Single replacements in a nanobody against a bacterial arsenate reductase

The target is an arsenate reductase of the glutaredoxin type from Bacteroidota, an enzyme family that reduces arsenate to arsenite. The structures discussed here are modelled, and every statement about binding is a prediction too, with no laboratory affinity measurement behind it.

The target chain, which may be one domain of a longer protein, reads: MMIQILHNNRCSKSRCALQYLENEHIAHQVIPYLENPLNKEELRELINKLGITPEALVRKNEAVYKEHYQDKTFSDEEWISILTENPILIERPIVIKGNKAVIGRPLETVVELLKA
The binder is a nanobody, numbered straight along its chain, and the starting design reads: QVQLVESGGGSVQAGGSLRLSCAASGNTASIAAMGWFRQAPGKEREGVAALRWDFGFTYYADSVKGRFTVSLDNAKNTVYLQMNSLKPEDTALYYCAAVLPAKPGSRLDPSSYDYWGQGTQVTVSA

Predicted starting complex, target first:
Amino acid sequence: MMIQILHNNRCSKSRCALQYLENEHIAHQVIPYLENPLNKEELRELINKLGITPEALVRKNEAVYKEHYQDKTFSDEEWISILTENPILIERPIVIKGNKAVIGRPLETVVELLKA
Amino acid sequence: QVQLVESGGGSVQAGGSLRLSCAASGNTASIAAMGWFRQAPGKEREGVAALRWDFGFTYYADSVKGRFTVSLDNAKNTVYLQMNSLKPEDTALYYCAAVLPAKPGSRLDPSSYDYWGQGTQVTVSA
């Protein structure tokens, strides 16, 4: 079962999770989701593996969120569309093991996923 | 700049199996997704099966679920379509397609792909 990580190299938490996988010699595949964006089907499956609402995946400190989406209410499907159109809004890192995934904040969530 | 070459087509009786191959060459390291499409005479090209390389996700048209399997051999840069329990309705010209980088549309939508092979004929007799 291949471990996968949605990674942004400009994010310290994302680098921390990737470094952990490398230091532990855990075989993994990097998903460069900013260069190769997920479509809606892929994002729905990711959210299902995470077991969270789409809104919980949204990075609310981003300029695009503050300019366009702050103080508004959206359905789950609308959030999925917004996240698909704005990949930078997707919280990172995300580590996937089989049918489960975690947001690697803090790193301990990744450690727990990999032990399960 | 990716080139795609399909092979493995042919004629079989209903209930039979075939395995299609799509060998990719050129800038293969950057391929984000590959798909299999088919076009029967007088019909539009439709998505059959696809895979997203990095995410490991596979996609199947409802008409082929449980009968067809898409897979990847990274070492050979080759995608396969194993077709089991073939029906006369599966008769078509089968195309392989690739995209780099990924597009936001469905992986079974032809518009999501930029590179296409020449096609290989599959004929299933009743």

The starting design sits on an acidic patch of the target. A strand edge (Q29, V30, I31, with Q4 close by) leads into a loop from P32 to N39, and then into a helix that shows E41, E42 and E45. The nanobody covers this mostly with CDR2 and CDR3. In CDR2, R52 bonds through its side chain to the backbone of N36 and P37 and forms a salt bridge with E42. W53, D54 and F55 use their own backbone to hydrogen-bond to Q29 or Q4, F55 also rests on I31, E42 and I96, and Y59 hydrogen-bonds to E42. In CDR3, A102 and G105 make backbone hydrogen bonds to N36 and N39, and R107 reaches E42. CDR1 adds only A32, against N36. Each design below is compared with the best one so far, called the reference, which at first is this starting design.

The first design carries R107G. R107 sits in CDR3, where it lies against the target's N39 and pairs its positive charge with E42. With R107G, the binder is predicted to hold the target much less firmly, and the reference stays as it is. The model offers no placement reliable enough to read new contacts from. Glycine has no side chain, so the likely cause is the loss of the charge that faced E42.

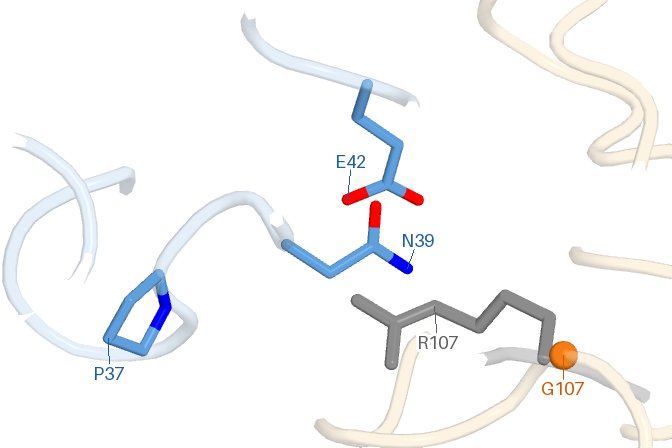
Close-up of R107G, with the old side chain in gray, the new residue in orange and the target's P37, N39 and E42 in blue. Dashes in these pictures mark polar contacts in a single prediction; the discussion ignores those that don't recur across predictions.

The next design changes the same residue, this time as R107H, so the same contacts with N39 and E42 are at stake. R107H is expected to render the binder far less potent than the reference, which is kept. Again the predicted complex is too uncertain to describe contacts. Histidine is shorter than arginine and mostly uncharged at neutral pH, so it is probably a poor substitute opposite a glutamate.

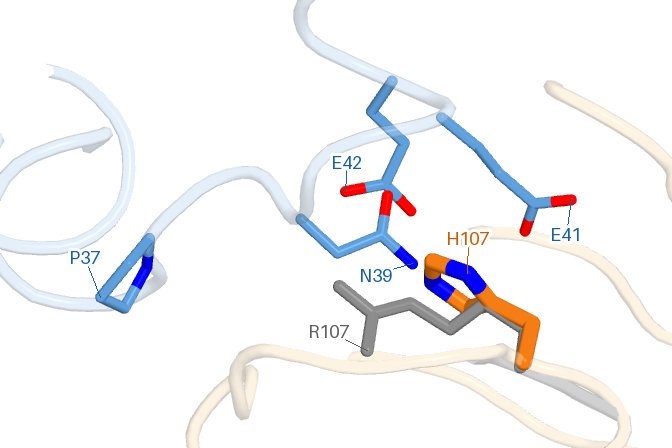
Close-up of R107H, laid onto the earlier design's pose, with the target's P37, N39, E41 and E42.

G105W moves two positions back in CDR3. G105 has no side chain to offer, but its backbone hydrogen-bonds to the target's N39. Our calculations indicate that G105W strongly disfavors complex formation, and the reference is unchanged. No dependable set of new contacts emerges. Tryptophan is the bulkiest side chain there is, and it may simply not fit where a glycine lay close to the target.

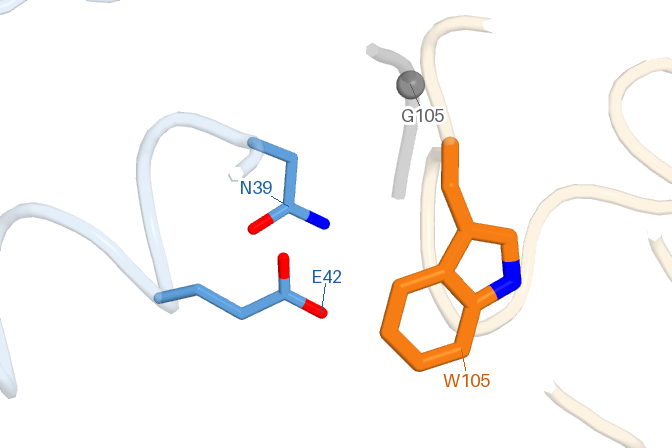
Close-up of G105W, laid onto the earlier design's pose, with the target's N39 and E42.

In CDR2, R52A replaces the arginine that bonds to the backbone of N36 and P37, lies against N36 and E42, and forms a salt bridge with E42. The R52A variant looks like a much worse binder than the reference in the predictions, so it is set aside. Its position on the target cannot be assigned with confidence. Alanine can supply neither the charge nor the side-chain hydrogen bonds, which probably accounts for the loss.

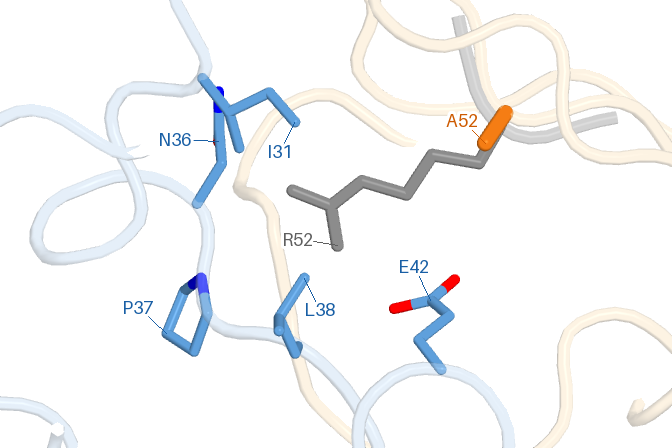
Close-up of R52A, laid onto the earlier design's pose, with the target's I31, N36, P37, L38 and E42.

S106Y falls between G105 and R107 in CDR3. S106 is a minor participant, just grazing the target's N39. Scored against the reference, the S106Y variant has its predicted binding judged far worse, and the reference remains. The model does not settle on a clear interface. The old contact was too slight for its loss to explain much; the added bulk of tyrosine, between two residues that do engage the target, is a more plausible cause.

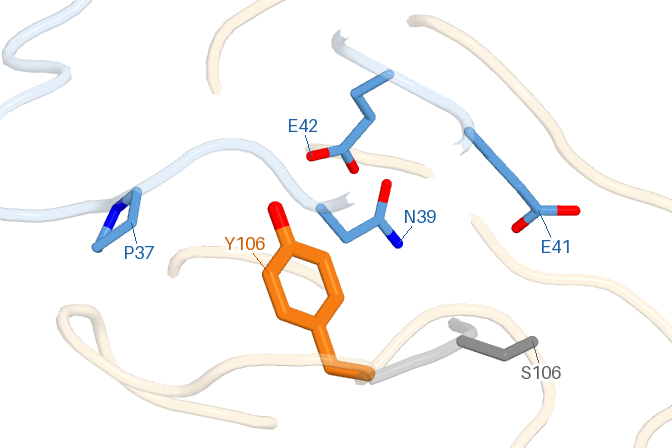
Close-up of S106Y, laid onto the earlier design's pose, with the target's P37, N39, E41 and E42.

D54W returns to CDR2. D54 hydrogen-bonds through its backbone to the target's Q4 and rests against I31. D54W: a much worse binder, by prediction, and the reference carries on. No trustworthy contacts can be listed for the new tryptophan. Although I31 is greasy and might seem to welcome an aromatic ring, a side chain this large may be too big for the space beside the strand.

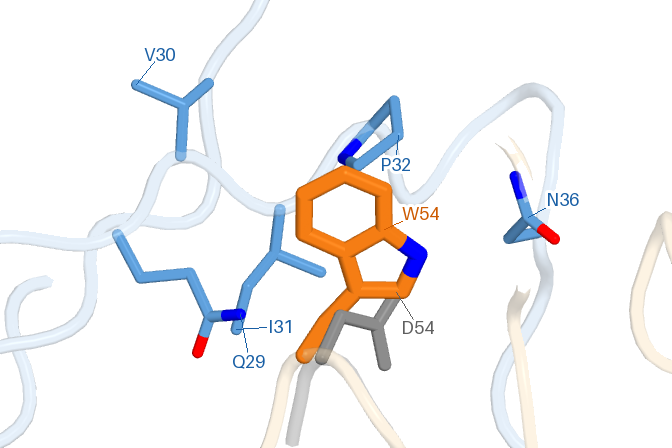
Close-up of D54W, with the old side chain in gray, the new one in orange and the target's Q29, V30, I31, P32 and N36 in blue.

R52L revisits the arginine that spans N36, P37 and E42, now putting a greasy side chain of fair size in its place. With R52L, the binder is predicted to hold the target much less firmly, and it is not carried forward. The computed complex is again too vague to interpret. Leucine keeps some bulk but has no charge for E42 and no polar group for the loop backbone, so bulk alone is probably not enough here.

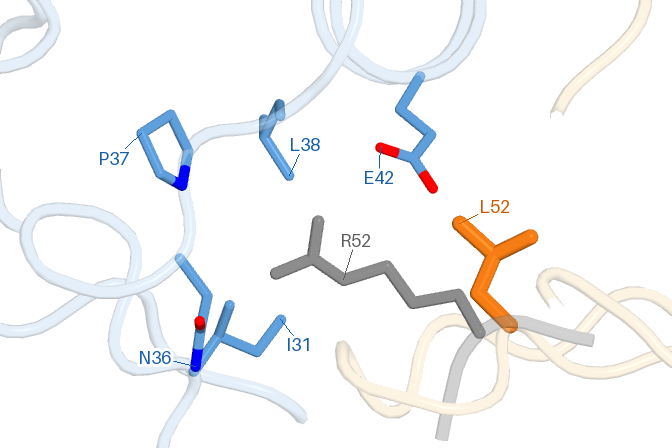
Close-up of R52L, with the target's I31, N36, P37, L38 and E42.

R52H tries a polar ring at the same position, against the same N36, P37 and E42. This replacement is expected to make the binder far less potent than the reference, which stands. The model gives no clear account of where the histidine would lie. It can form hydrogen bonds, but it is shorter than arginine and largely uncharged, which may leave E42 without a partner.

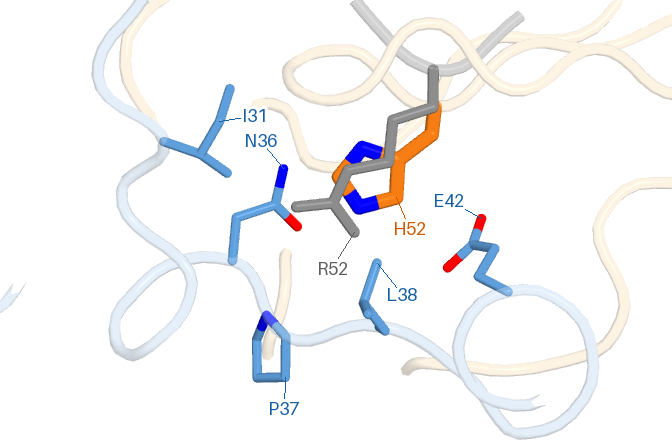
Close-up of R52H, with the target's I31, N36, P37, L38 and E42.

R107L goes back to the CDR3 arginine that meets N39 and E42, and swaps it for leucine. Our calculations indicate that R107L strongly disfavors complex formation, so the reference is retained. New contacts cannot be read with any assurance. A greasy side chain next to a glutamate is a poor match, and the missing positive charge is the likely reason.

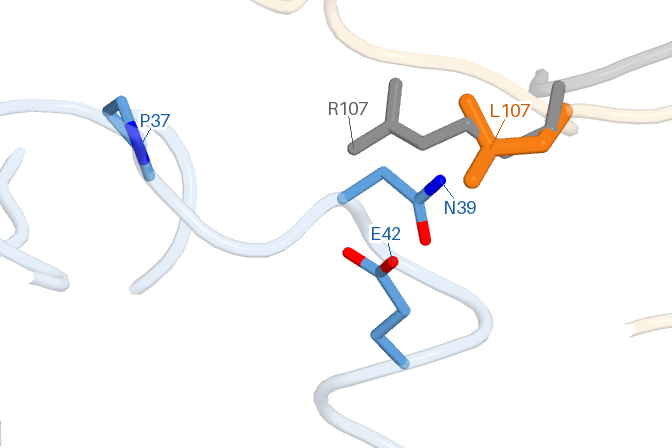
Close-up of R107L, with the target's P37, N39 and E42.

F55T addresses the CDR2 phenylalanine, whose backbone hydrogen-bonds to Q4 and whose ring lies against I31, E42 and I96. The F55T variant looks like a much worse binder than the reference, as far as the model can tell, and is dropped. It yields no well-defined interface. Threonine is smaller and more polar, so it probably gives up much of the greasy surface that met the two isoleucines.

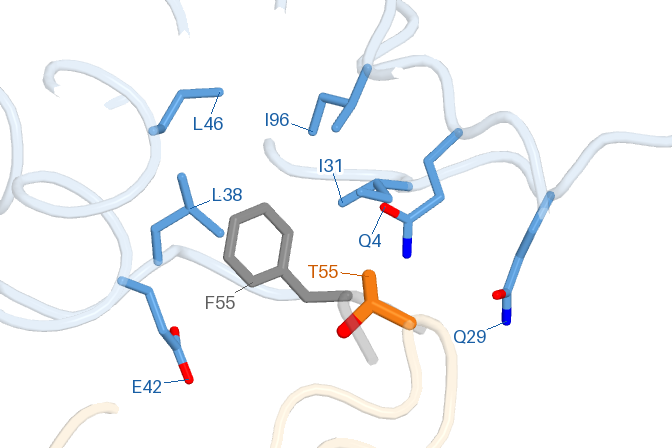
Close-up of F55T, laid onto the earlier design's pose, with the target's Q4, Q29, I31, L38, E42, L46 and I96.

P101G is at the start of the CDR3 stretch that meets the target, where P101 only brushes E35 and N36. Scored against the reference, the P101G variant has its predicted binding judged worse, and the reference holds. The pose is not firm enough to show what replaces the old contacts. These were slight to begin with, so they explain little; glycine's extra flexibility in the loop may play a part.

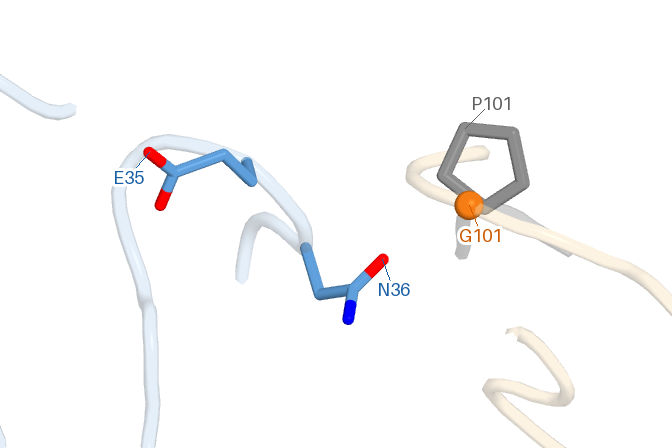
Close-up of P101G, laid onto the earlier design's pose, with the target's E35 and N36.

P104G makes the same kind of change further along CDR3. P104 lightly touches the target's N39, K40 and T84. P104G: a worse binder, by prediction, and the reference is still the starting design. Here the contacts can be read. G104 keeps only a faint touch on N39, while in CDR2 the backbone hydrogen bonds from W53 to Q29 and from D54 to Q4 disappear. D54 shifts to P32 and N36, and F55 gains Q29. The lost strand-edge bonds probably outweigh these gains.

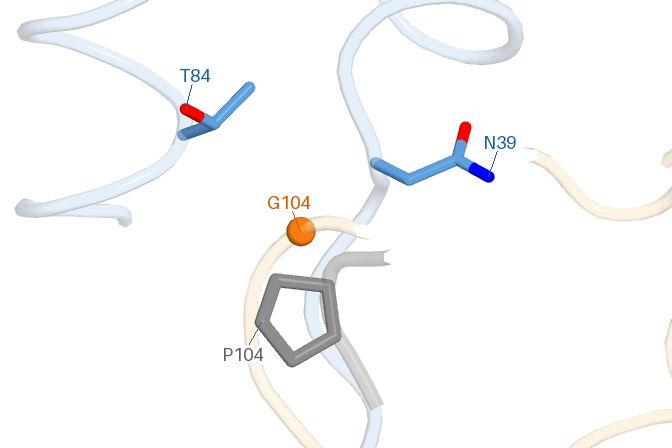
Close-up of P104G, with the target's N39 and T84.

P101R puts a long, positively charged side chain where P101 brushes E35 and N36. With P101R, the binder is predicted to hold the target more firmly, and this design becomes the new reference. R101 itself still makes only light contact with E35 and N36. Elsewhere, D54 now meets Q29 and F57 meets E41, while W53 loses its backbone bond to Q29. The listed contacts do not fully explain the gain, but a positive charge near E35 and the other glutamates is a reasonable guess.

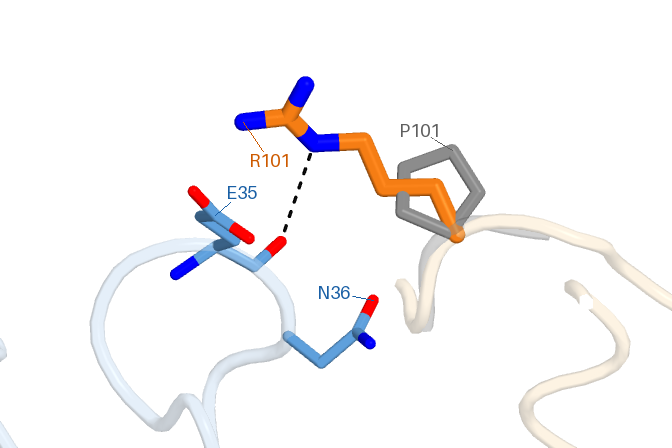
Close-up of P101R, with the target's E35 and N36.

F57R is built on the P101R design. In that reference, F57 of CDR2 lies against three target glutamates, E41, E42 and E45. F57R is expected to render the binder more potent than the reference, and it is carried forward. R57 forms a salt bridge with E45, and F55 picks up a contact with L38. An arginine suits a cluster of negative charges better than a greasy ring does, which is the probable reason.

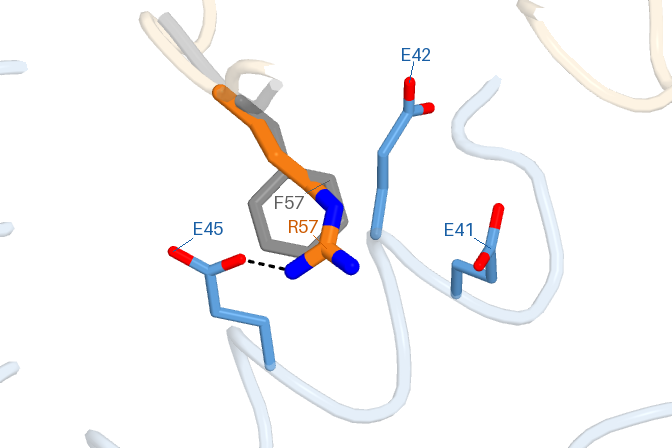
Close-up of F57R, with the target's E41, E42 and E45.

F55L is made on the design that already holds P101R and F57R. There, F55 bonds through its backbone to Q4 and lies against I31, L38, E42 and E45. Our calculations indicate that F55L favors complex formation, and it too is kept. L55 retains the backbone bond to Q4 and the contacts with I31 and E42 but gives up L38 and E45, while R57 now also lies against E41. With fewer contacts at L55 itself, the gain is not plainly explained; leucine does at least stay greasy opposite I31.

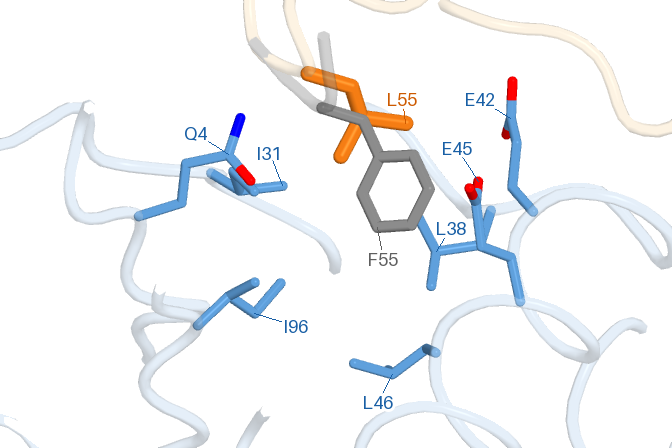
Close-up of F55L, with the target's Q4, I31, L38, E42, E45, L46 and I96.

The best design overall is therefore the last one, which combines P101R, F57R and F55L and is predicted to bind far better than the starting design: QVQLVESGGGSVQAGGSLRLSCAASGNTASIAAMGWFRQAPGKEREGVAALRWDLGRTYYADSVKGRFTVSLDNAKNTVYLQMNSLKPEDTALYYCAAVLRAKPGSRLDPSSYDYWGQGTQVTVSA

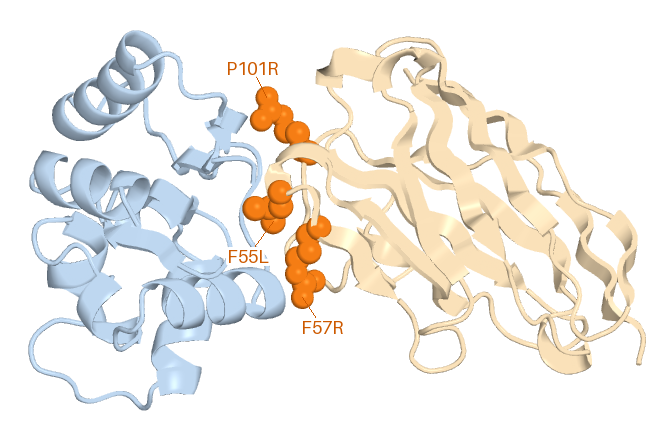
The whole final complex, with the target in pale blue, the binder in pale orange and the side chains that differ from the start as orange spheres.

In its modelled interface, which is a confident one, R57 forms salt bridges with both E41 and E45, R52 and R107 both pair with E42, and R101 now hydrogen-bonds through its side chain to the backbone of E35.

What the predictions favor for this target is, above all, positive charge facing its glutamates. Positions 52 and 107 appear to need arginine: alanine, leucine and histidine all fail at 52, and glycine, histidine and leucine all fail at 107. Arginine is also preferred over phenylalanine at 57, and over both proline and glycine at 101, though the reason at 101 is less certain. Position 55, facing I31, seems to want a greasy side chain, with leucine ahead of phenylalanine and the smaller, more polar threonine poor. Y59 and A102 keep their contacts throughout the best design but were never varied, so their importance is untested. The things to avoid are large aromatic side chains at 54, 105 and 106, where the one tried at each position is predicted to be very costly, and glycine in place of the CDR3 prolines at 101 and 104.